# Tuning a minibinder against endoribonuclease YbeY

The target, YbeY from Armatimonadota: MSIEWITRGARHETPDTTRADDAAKRLLARSNRTGAEVSVLLTDDAGIHALNRQWRNMDKPTDVLSWPLEEANGESLGDVAISLDTAMRQAQARGWDIADEIALLLIHGILHLLGYEDETEAGAESMRDVERELLGKPLEKTE

The starting 85-residue minibinder: SSLLFKLLFIDLIIVEFKQLAGPPTAESFEALLDFLKENAGKFKSAEEAIAAMYDYVKENAPDETYDDIMDFLDELEEIMDEEFQ

Computed backbone of the complex, before any changes:
């Protein structure tokens, strides 16, 4: 499993991604996708707005953008984009280290690439259950 | 990196340069974004997309912004080489 991290459009250096990499590895292993690849863009709110406007994410929430790439070989799972501005605000609101918030946002994005949905209450709770398990942190329904 | 990922990255770079530019150059960057969006499905590689952008600029850019946008495309190629070698 490999995750490619590229930061563009954010004023910050790429944060520590070790927790996100570890959590993603465990998620992909439990999903029988150990060899999968994911590409991640870390950007800012302006970047996320531009990507959402230009490359419309039809089935994803606004805080993480995901584009599935289910090609014949199944090696590339897809692409994820995350705003570091949003991640920093959410980490502060939760009282979390930014590294844990990046891990949560990546896991959320990968779950969408794997076909999970959070438009229904049952789907949203299913996603939260997996996220809690992988992160070892409480996740409140109010978020 | 998938082709889509590279196109998303290119989109972000164009947006960045557009935000730093004033009119009329910002309008030429907007036209370039529109070109990328309209033609994204036709490209087989990021290199092909960039070549198509060069051709688009040569055919369509106003004289007053031509040099600025051509300089941008040269810089875009350097950025892509650094990120995706």
């Amino acid at each position: 499993m490999s995750i490619e991290w590229i930061t563009r459009g954010a004023r910050h250096e790429t944060p520590d991604t070790t927790r996100a990499d570890d959590a993603a590895k465990r998620l992909l292993a439990r999903s029988n996708r150990t060899g999968a690849e994911v590409s991640v863009l870390l950007t800012d709110d302006a970047g996320i707005h531009a990507l959402n406007r230009q490359w419309r994410n039809m089935d994803k929430p606004t805080d993480v953008l995901s584009w599935p790439l289910e090609e014949a070989n199944g090696e590339s799972l897809g692409d994820v984009a995350i705003s570091l501005d949003t991640a920093m605000r959410q980490a502060q609101a939760r009282g979390w280290d930014i590294a844990d918030e990046i891990a949560l946002l990546l896991i959320h994005g990968i779950l969408h690439l794997l076909g999970y949905e959070d438009e229904t209450e049952a789907g949203a709770e299913s996603m939260r259950d997996v996220e809690r398990e992988l992160l070892g942190k409480p996740l409140e329904k109010t978020e | 990196s998938s082709l889509l990922f590279k196109l998303l990255f290119i989109d972000l770079i164009i947006v960045e340069f557009k935000q730093l530019a004033g009119p009329p150059t910002a309008e030429s960057f907007e036209a370039l974004l529109d070109f990328l969006k309209e033609n994204a499905g036709k490209f087989k590689s990021a290199e092909e997309a960039i070549a198509a952008m060069y051709d688009y600029v040569k055919e369509n850019a106003p004289d007053e912004t031509y040099d600025d946008i051509m300089d941008f495309l040269d810089e875009l190629e350097e950025i892509m080489d650094e990120e995706f070698q």

The site spans target strands bearing Ile6, Arg8, Leu41, Trp67 and Asp79, and a target helix bearing Ala50, Leu51, Gln54 and Trp55. It offers a hydrophobic surface interspersed with polar and charged groups. The binder's helix 1 makes most of the contacts, supported by helices 2 and 4.

All structures and effects on binding here come from a computational model's assessment of the interface, not from measurement. Changed residues always belong to the binder, and the partners they contact to the target. Each step builds on the running best, initially the starting design.

## Step 1: Leu8Trp and Ile13Tyr

What do two large aromatics do in helix 1? They are predicted to be very harmful. Trp8 keeps leucine's partners, Leu41, Leu51, Trp55 and Trp67, and reaches others, while Tyr13 stays against Arg8. However, binder Asp11 and Val15 lose packing on the target helix, suggesting that the bulk displaces them.

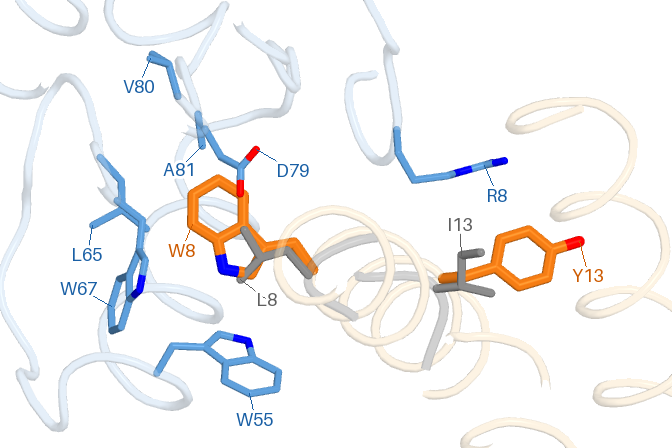
Leu8Trp and Ile13Tyr (old side chains gray, new orange) beside target Arg8, Trp55 and Trp67 (blue). Here and below, any dashes link polar atoms that lie close in one sampled model; a bond that most other predictions lack is treated as absent in the text.

## Step 2: Asp11Phe, Ala40Met and Phe84Glu

How do changes across three helices fare? The variant is far inferior by the score and cannot be placed reliably. Phenylalanine cannot reproduce Asp11's hydrogen bond to Trp55, methionine adds bulk beside that tryptophan, and glutamate puts charge where Phe84 meets Ile6. Any could contribute.

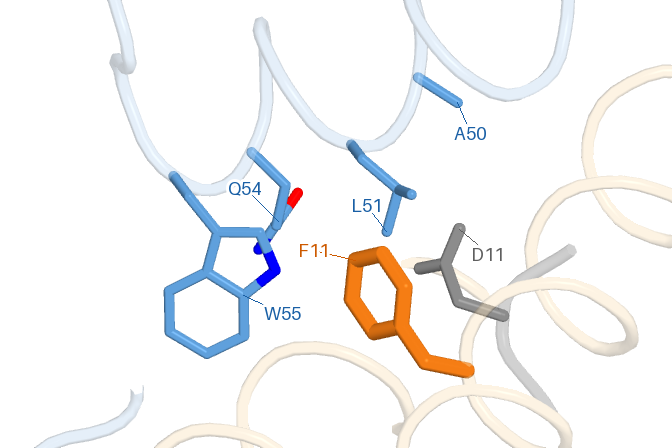
Asp11Phe beside target Leu51, Gln54 and Trp55.

## Step 3: Leu8Phe, Asp11Phe and Phe17Tyr

Does a more aromatic helix 1 suit the site? This set is predicted to be very harmful. Position 8 loses Leu41, position 11 loses its hydrogen bond to Trp55, and Tyr17 finds no lasting partner. The rigid rings may fit poorly.

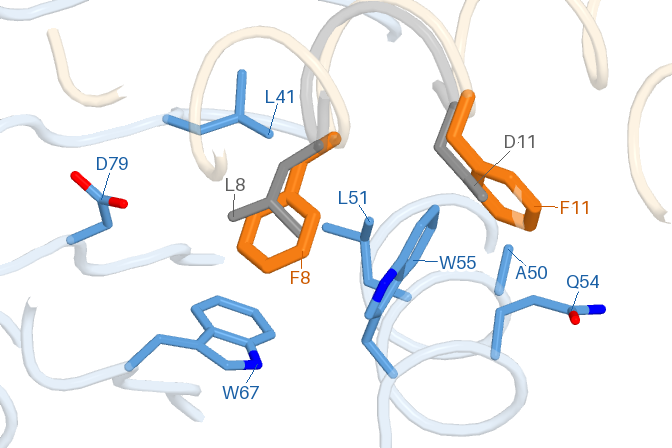
Leu8Phe and Asp11Phe near target Leu41, Leu51 and Trp55.

## Step 4: Ser2Lys and Leu33Tyr

What if the opening loop and helix 2 get larger side chains? By the score, the result is far inferior. Ser2 originally hydrogen-bonds to Asp79, while Leu33 only grazes Gln54. Lysine might seem suited to an aspartate, but without a dependable pose the cause stays unclear.

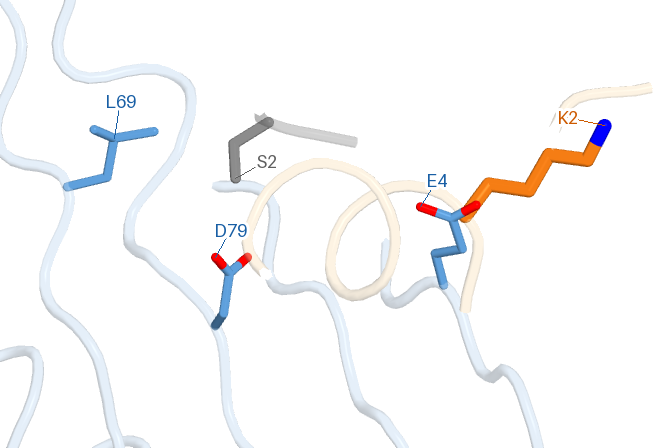
Ser2Lys, overlaid on the earlier pose, near target Glu4, Leu69 and Asp79.

## Step 5: Leu7Phe, Phe9Val and Phe84Met

Are these hydrophobic residues interchangeable? Together the swaps are predicted to be very harmful, leaving the binder's position uncertain. Leu7 originally rests on Trp55 and both phenylalanines on Ile6, so reshaping both patches at once may be too disruptive.

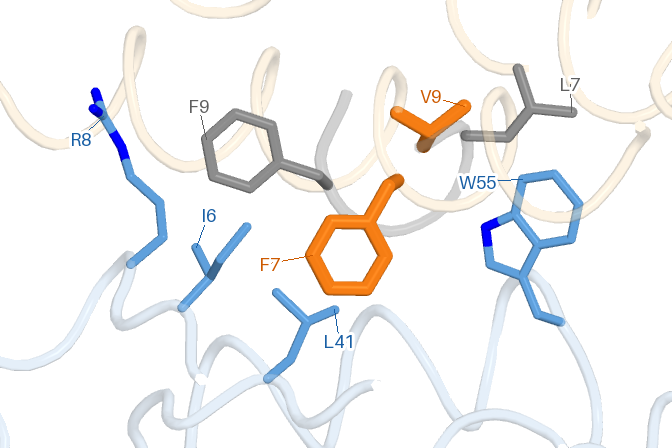
Leu7Phe and Phe9Val, overlaid on the earlier pose, near target Ile6, Arg8 and Trp55.

## Step 6: Leu4Phe, Leu8Thr and Asp11Asn

What comes of one ring and two neutral polar residues in helix 1? The design is far inferior by the score. Phe4 retains both target tryptophans, but Thr8 keeps only Leu51, and Asn11 contacts only Gln54. Threonine is probably too short and polar to fill leucine's place.

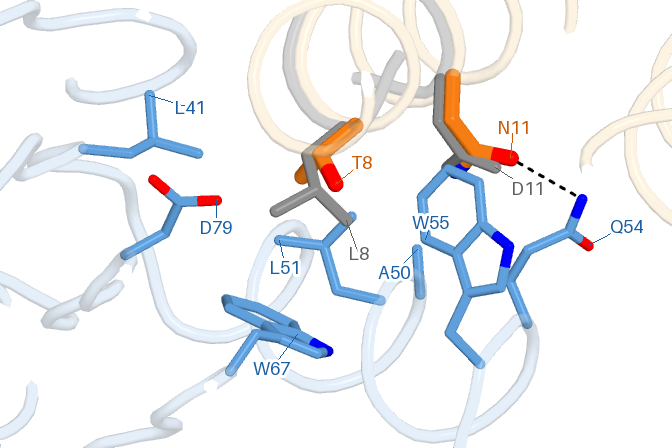
Asp11Asn and Leu8Thr among target Leu51, Gln54, Trp55 and Trp67.

## Step 7: Phe9Glu and Val15Ala

Can helix 1 spare some hydrophobic surface? This pair is predicted to be very harmful, and no trustworthy pose emerges. Glutamate brings charge where phenylalanine covers Ile6 and Arg8, while alanine shortens the reach toward Ala50. Charge beside the nonpolar Ile6 may be costly.

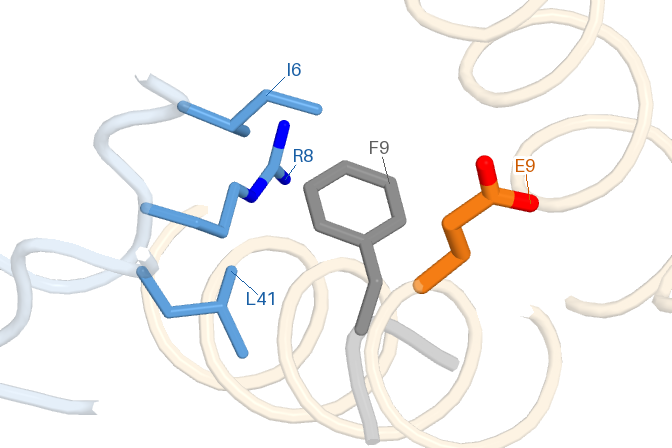
Phe9Glu, overlaid on the earlier pose, near target Ile6, Arg8 and Leu41.

## Step 8: Leu12Ser and Glu16Tyr

How do two hydroxyl groups fare a helical turn apart? They leave the design far inferior by the score, with its placement unresolved. Likely costs are Leu12's nonpolar contact with Leu41, Gly47 and Leu51, and Glu16's salt bridge to Arg8.

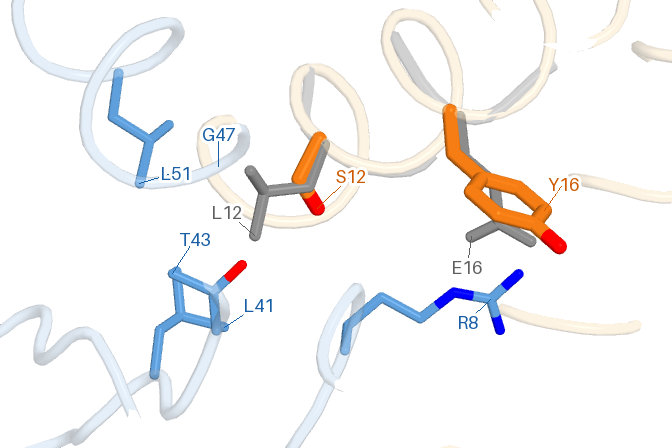
Leu12Ser and Glu16Tyr, overlaid on the earlier pose, near target Arg8, Leu41 and Leu51.

## Step 9: Leu4Arg, Leu12Ala and Leu36His

What happens when three leucines are replaced? The combination is predicted to be helpful and becomes the running best. Arg4 still lies against Trp55 and Trp67, while its charged tip adds a salt bridge to Asp79 and hydrogen bonds to the backbone of Trp67 and Pro68.

Ala12 and His36 make little contact, but binder Val15 now reaches Ala46, and binder Glu16 reaches Gly9. Arginine plausibly anchors the helix while alanine lets it settle, though neither effect is isolated.

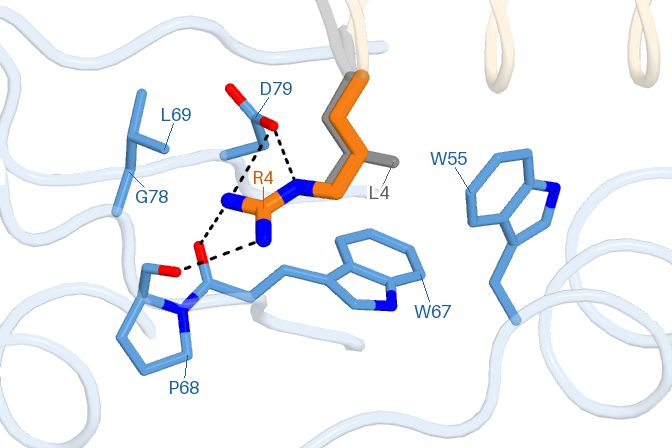
Leu4Arg beside target Trp55, Trp67, Pro68 and Asp79.

## Step 10: Arg4Asn and Val15Phe

What about shortening position 4 and enlarging position 15? This variant is inferior by the score. Asn4 hydrogen-bonds to Asp79 but lacks arginine's salt bridge, backbone bonds and tryptophan packing, probably for want of length and charge. Position 15 shifts from Ala46 to Ala50.

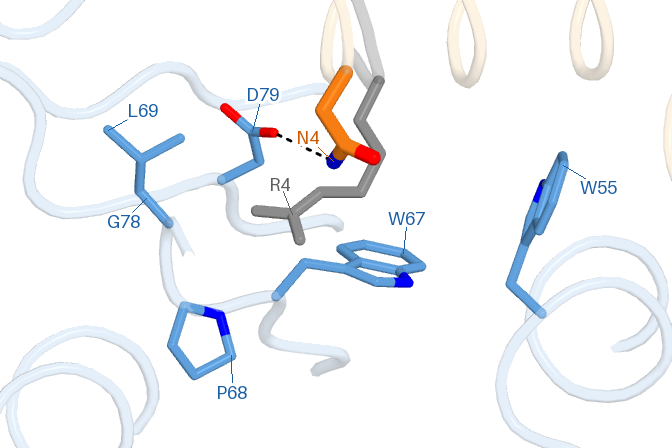
Arg4Asn near target Trp67, Pro68 and Asp79.

## Step 11: Ile13Gln, Gln19Gly and Leu33Val

How do helices 1 and 2 take this trio? It is predicted to be very harmful, with no reliable placement. In the running best, Ile13 leans on Arg8, Gln19 on Ala46, and Leu33's backbone bonds to Gln54. Packing may be lost, and flexible glycine may loosen the helix.

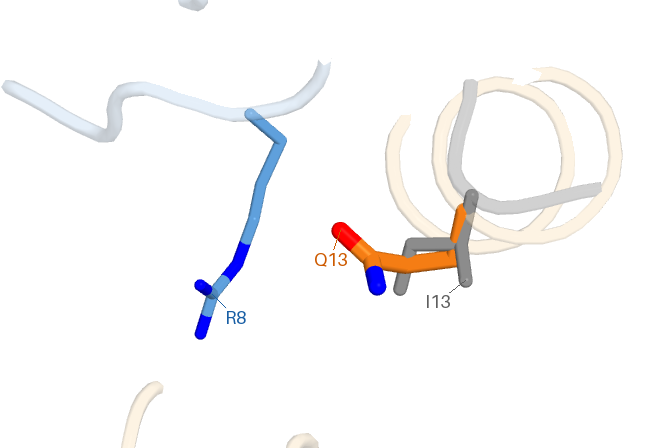
Ile13Gln beside target Arg8.

## Step 12: Ser1Lys, Phe9Val and Asp11Thr

What follows from a terminal lysine and two small branched residues? The design is superior by the score, and all three changes carry forward. Lys1 turns a hydrogen bond with Glu4 into a salt bridge. Thr11 meets Ala50 and Leu51 and bonds to Gln54 instead of Trp55, so its mixed polar and nonpolar character may suit that helix.

Val9 only brushes Ile6, Arg8 and Leu41, while binder Ala12 settles onto Leu41. The ring at position 9 appears dispensable in this setting, despite step 5.

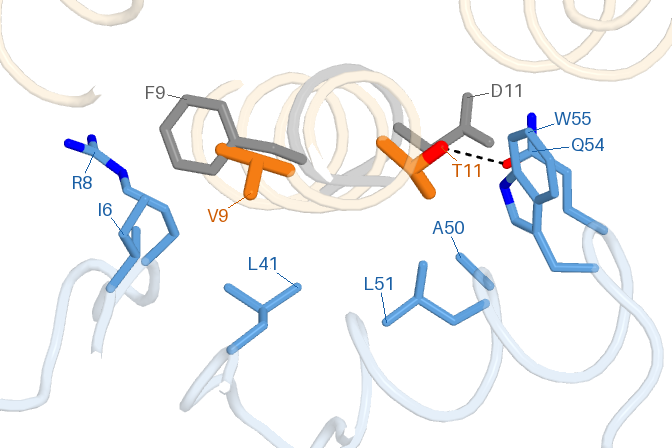
Asp11Thr and Phe9Val near target Ile6, Leu41, Leu51 and Gln54.

## Step 13: Phe5Leu, Glu16Phe and Glu83Leu

What if one ring and two acids give way to other hydrophobic residues? The swaps are predicted to be very harmful, and the pose becomes doubtful. Both glutamates' salt bridges to Arg8 are forfeited, and leucine may not span Phe5's broad footprint over Ile6, Ser39, Val40, Leu41 and Asp79.

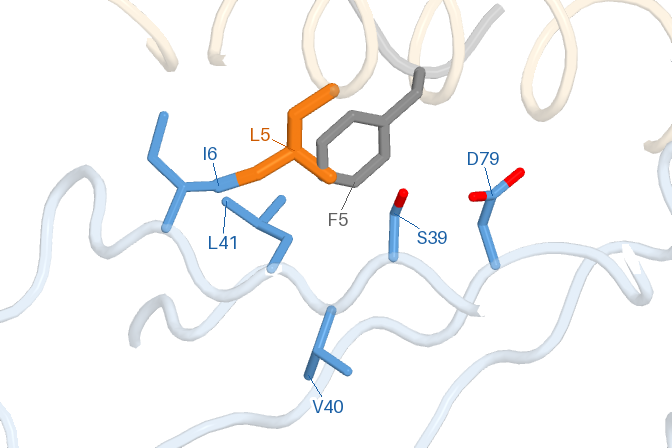
Phe5Leu with target Ile6, Ser39, Val40, Leu41 and Asp79.

## Step 14: Lys1Ser and Lys37Tyr

How does restoring serine combine with a tyrosine in helix 2? The pair is predicted to be helpful, giving a new running best. Where Lys37 only rests against Gln54, Tyr37 also bonds to its backbone and lies against Trp55. Binder Asp34 gains a hydrogen bond to Gln54 too. These additions plausibly outweigh Ser1's return from a salt bridge to a hydrogen bond with Glu4.

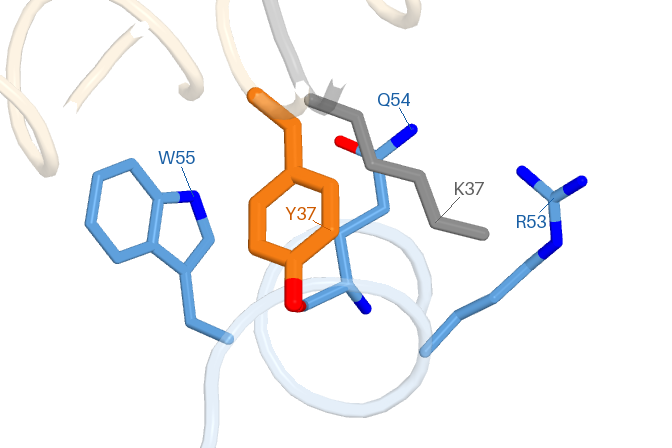
Lys37Tyr beside target Arg53, Gln54 and Trp55.

## Step 15: Thr11Leu and Ile13Gln

Can positions 11 and 13 trade polarity? The result is far inferior by the score. Leu11 packs more widely but cannot make threonine's hydrogen bond, which in the running best goes to Trp55. Gln13 bonds to Arg8, possibly competing with binder Glu16, whose salt bridge disappears. Helix 2 also loses its hydrogen bonds to target Gln54.

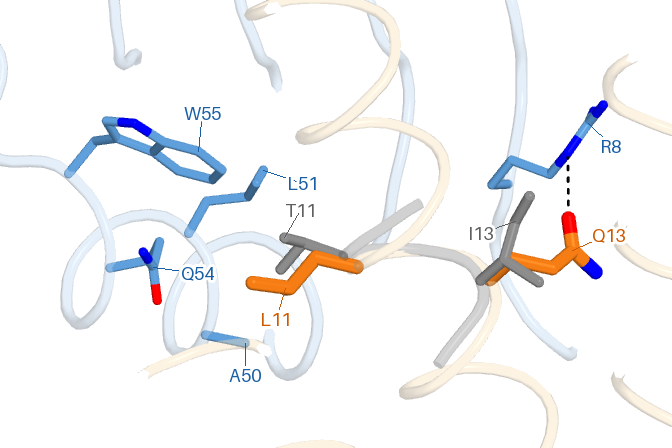
Thr11Leu and Ile13Gln near target Arg8, Leu51, Gln54 and Trp55.

## Step 16: Arg4Ile, Ala12Leu and Leu33Asn

What about a greasier helix 1 and a more polar helix 2? This is predicted to be very harmful. Leu12 extends beyond Leu41 to Arg8, Thr43, Gly47 and Leu51, and Asn33 bonds to Gln54. Ile4, however, hardly reaches Asp79, and losing arginine's network may outweigh those additions.

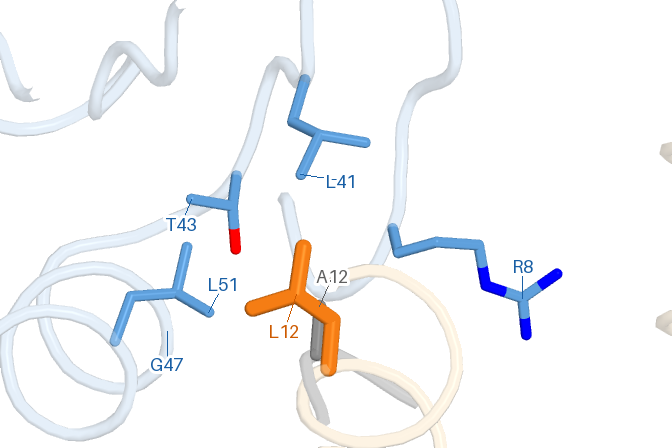
Ala12Leu among target Arg8, Leu41, Thr43, Gly47 and Leu51.

## Step 17: Ser2Thr and Leu33Ile

Do two conservative swaps matter? They are predicted to be harmless but bring no clear gain, so the running best stands. Thr2 meets Leu69 as serine does, and Ile33 only skims Gln54. Binder Ser1 loses its bond to Glu4 at little apparent cost.

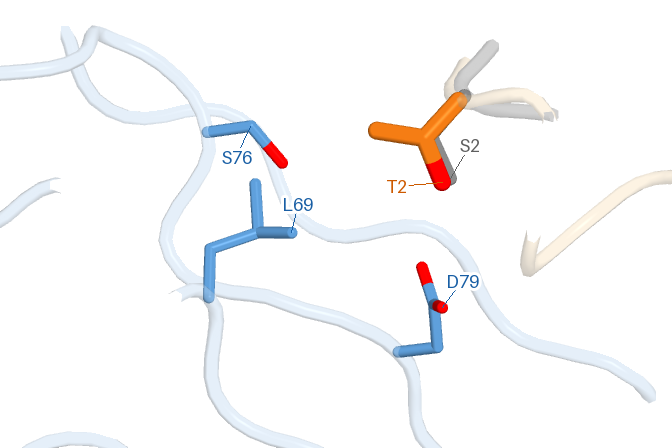
Ser2Thr near target Leu69, Ser76 and Asp79.

## Step 18: Val9Ile and Ala12Ile

How does helix 1 fare with two added isoleucines? It makes the design inferior by the score. Ile9 adds Leu41, and Ile12 adds Arg8, Gly47 and Leu51. Yet binder Gln19 leaves Ala46, and binder Glu83 loses both Ile6 and its salt bridge to Arg8. The extra bulk may prop the interface apart.

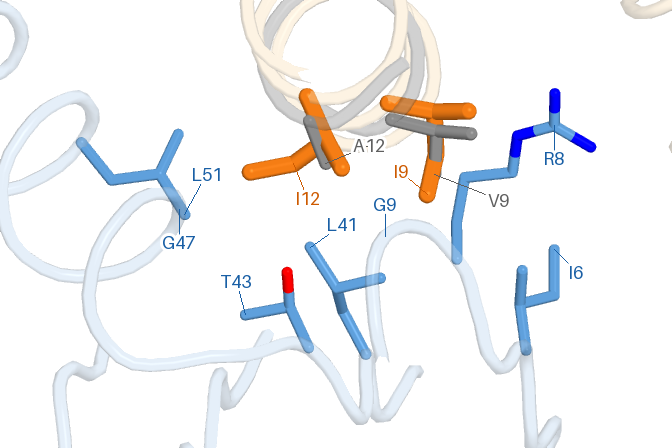
Ala12Ile and Val9Ile near target Ile6, Arg8, Leu41 and Leu51.

## Step 19: Arg4Ile, Ile13Gln and Glu16Gln

What does removing two charges do alongside glutamine at position 13? The set is predicted to be very harmful. Ile4 again loses arginine's network, and Gln13 swaps packing on Arg8 for a hydrogen bond. Gln16 keeps Gly9 but cannot form the salt bridge to Arg8. Neutral groups seem poor substitutes for these charge pairs.

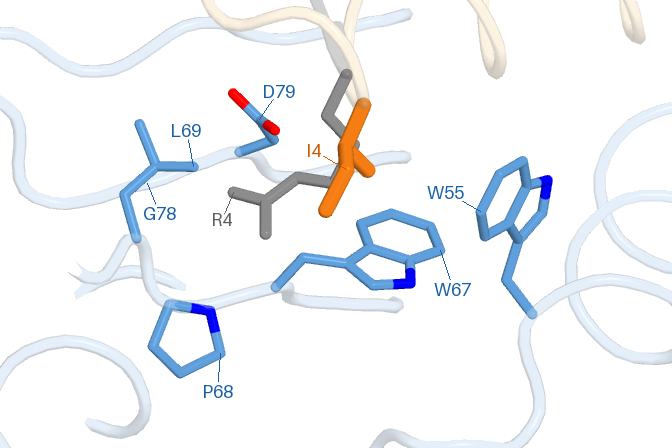
Arg4Ile near target Trp67, Pro68 and Asp79.

## The overall best

The design from step 14 ranks highest and is far superior to the start by the score, with a confidently predicted interface. It carries Leu4Arg, Phe9Val, Asp11Thr, Leu12Ala, Leu36His and Lys37Tyr.

Its sequence: SSLRFKLLVITAIIVEFKQLAGPPTAESFEALLDFHYENAGKFKSAEEAIAAMYDYVKENAPDETYDDIMDFLDELEEIMDEEFQ

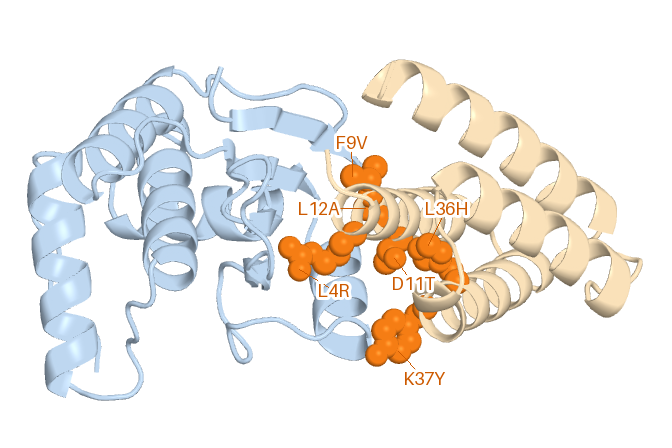
The final complex, with the target pale blue, the binder pale orange and side chains that differ from the start as orange spheres.

## What this target wants

The predictions favor a closely fitted hydrophobic center: binder Phe5 across the target strands, Leu7 on Trp55, and Leu8 among Leu51, Trp55 and Trp67. They favor modest nonpolar side chains nearby, with binder Val9 on Ile6, Ala12 on Leu41 and Ile13 along Arg8.

Around that center, they favor matched polar groups. Binder Arg4 pairs with Asp79 and nearby target backbone, while binder Glu16 and Glu83 pair with Arg8. Binder Thr11 and Tyr37 combine packing with hydrogen bonding along the target helix.

The predictions argue against aromatics or threonine at binder position 8, large hydrophobic residues at 11, glutamine at 13, renewed bulk at 12, and removing the charges at 4 and 16. Because every step combines changes, these preferences remain inferences. Extra contact at one position is worth judging by what the rest of the interface loses.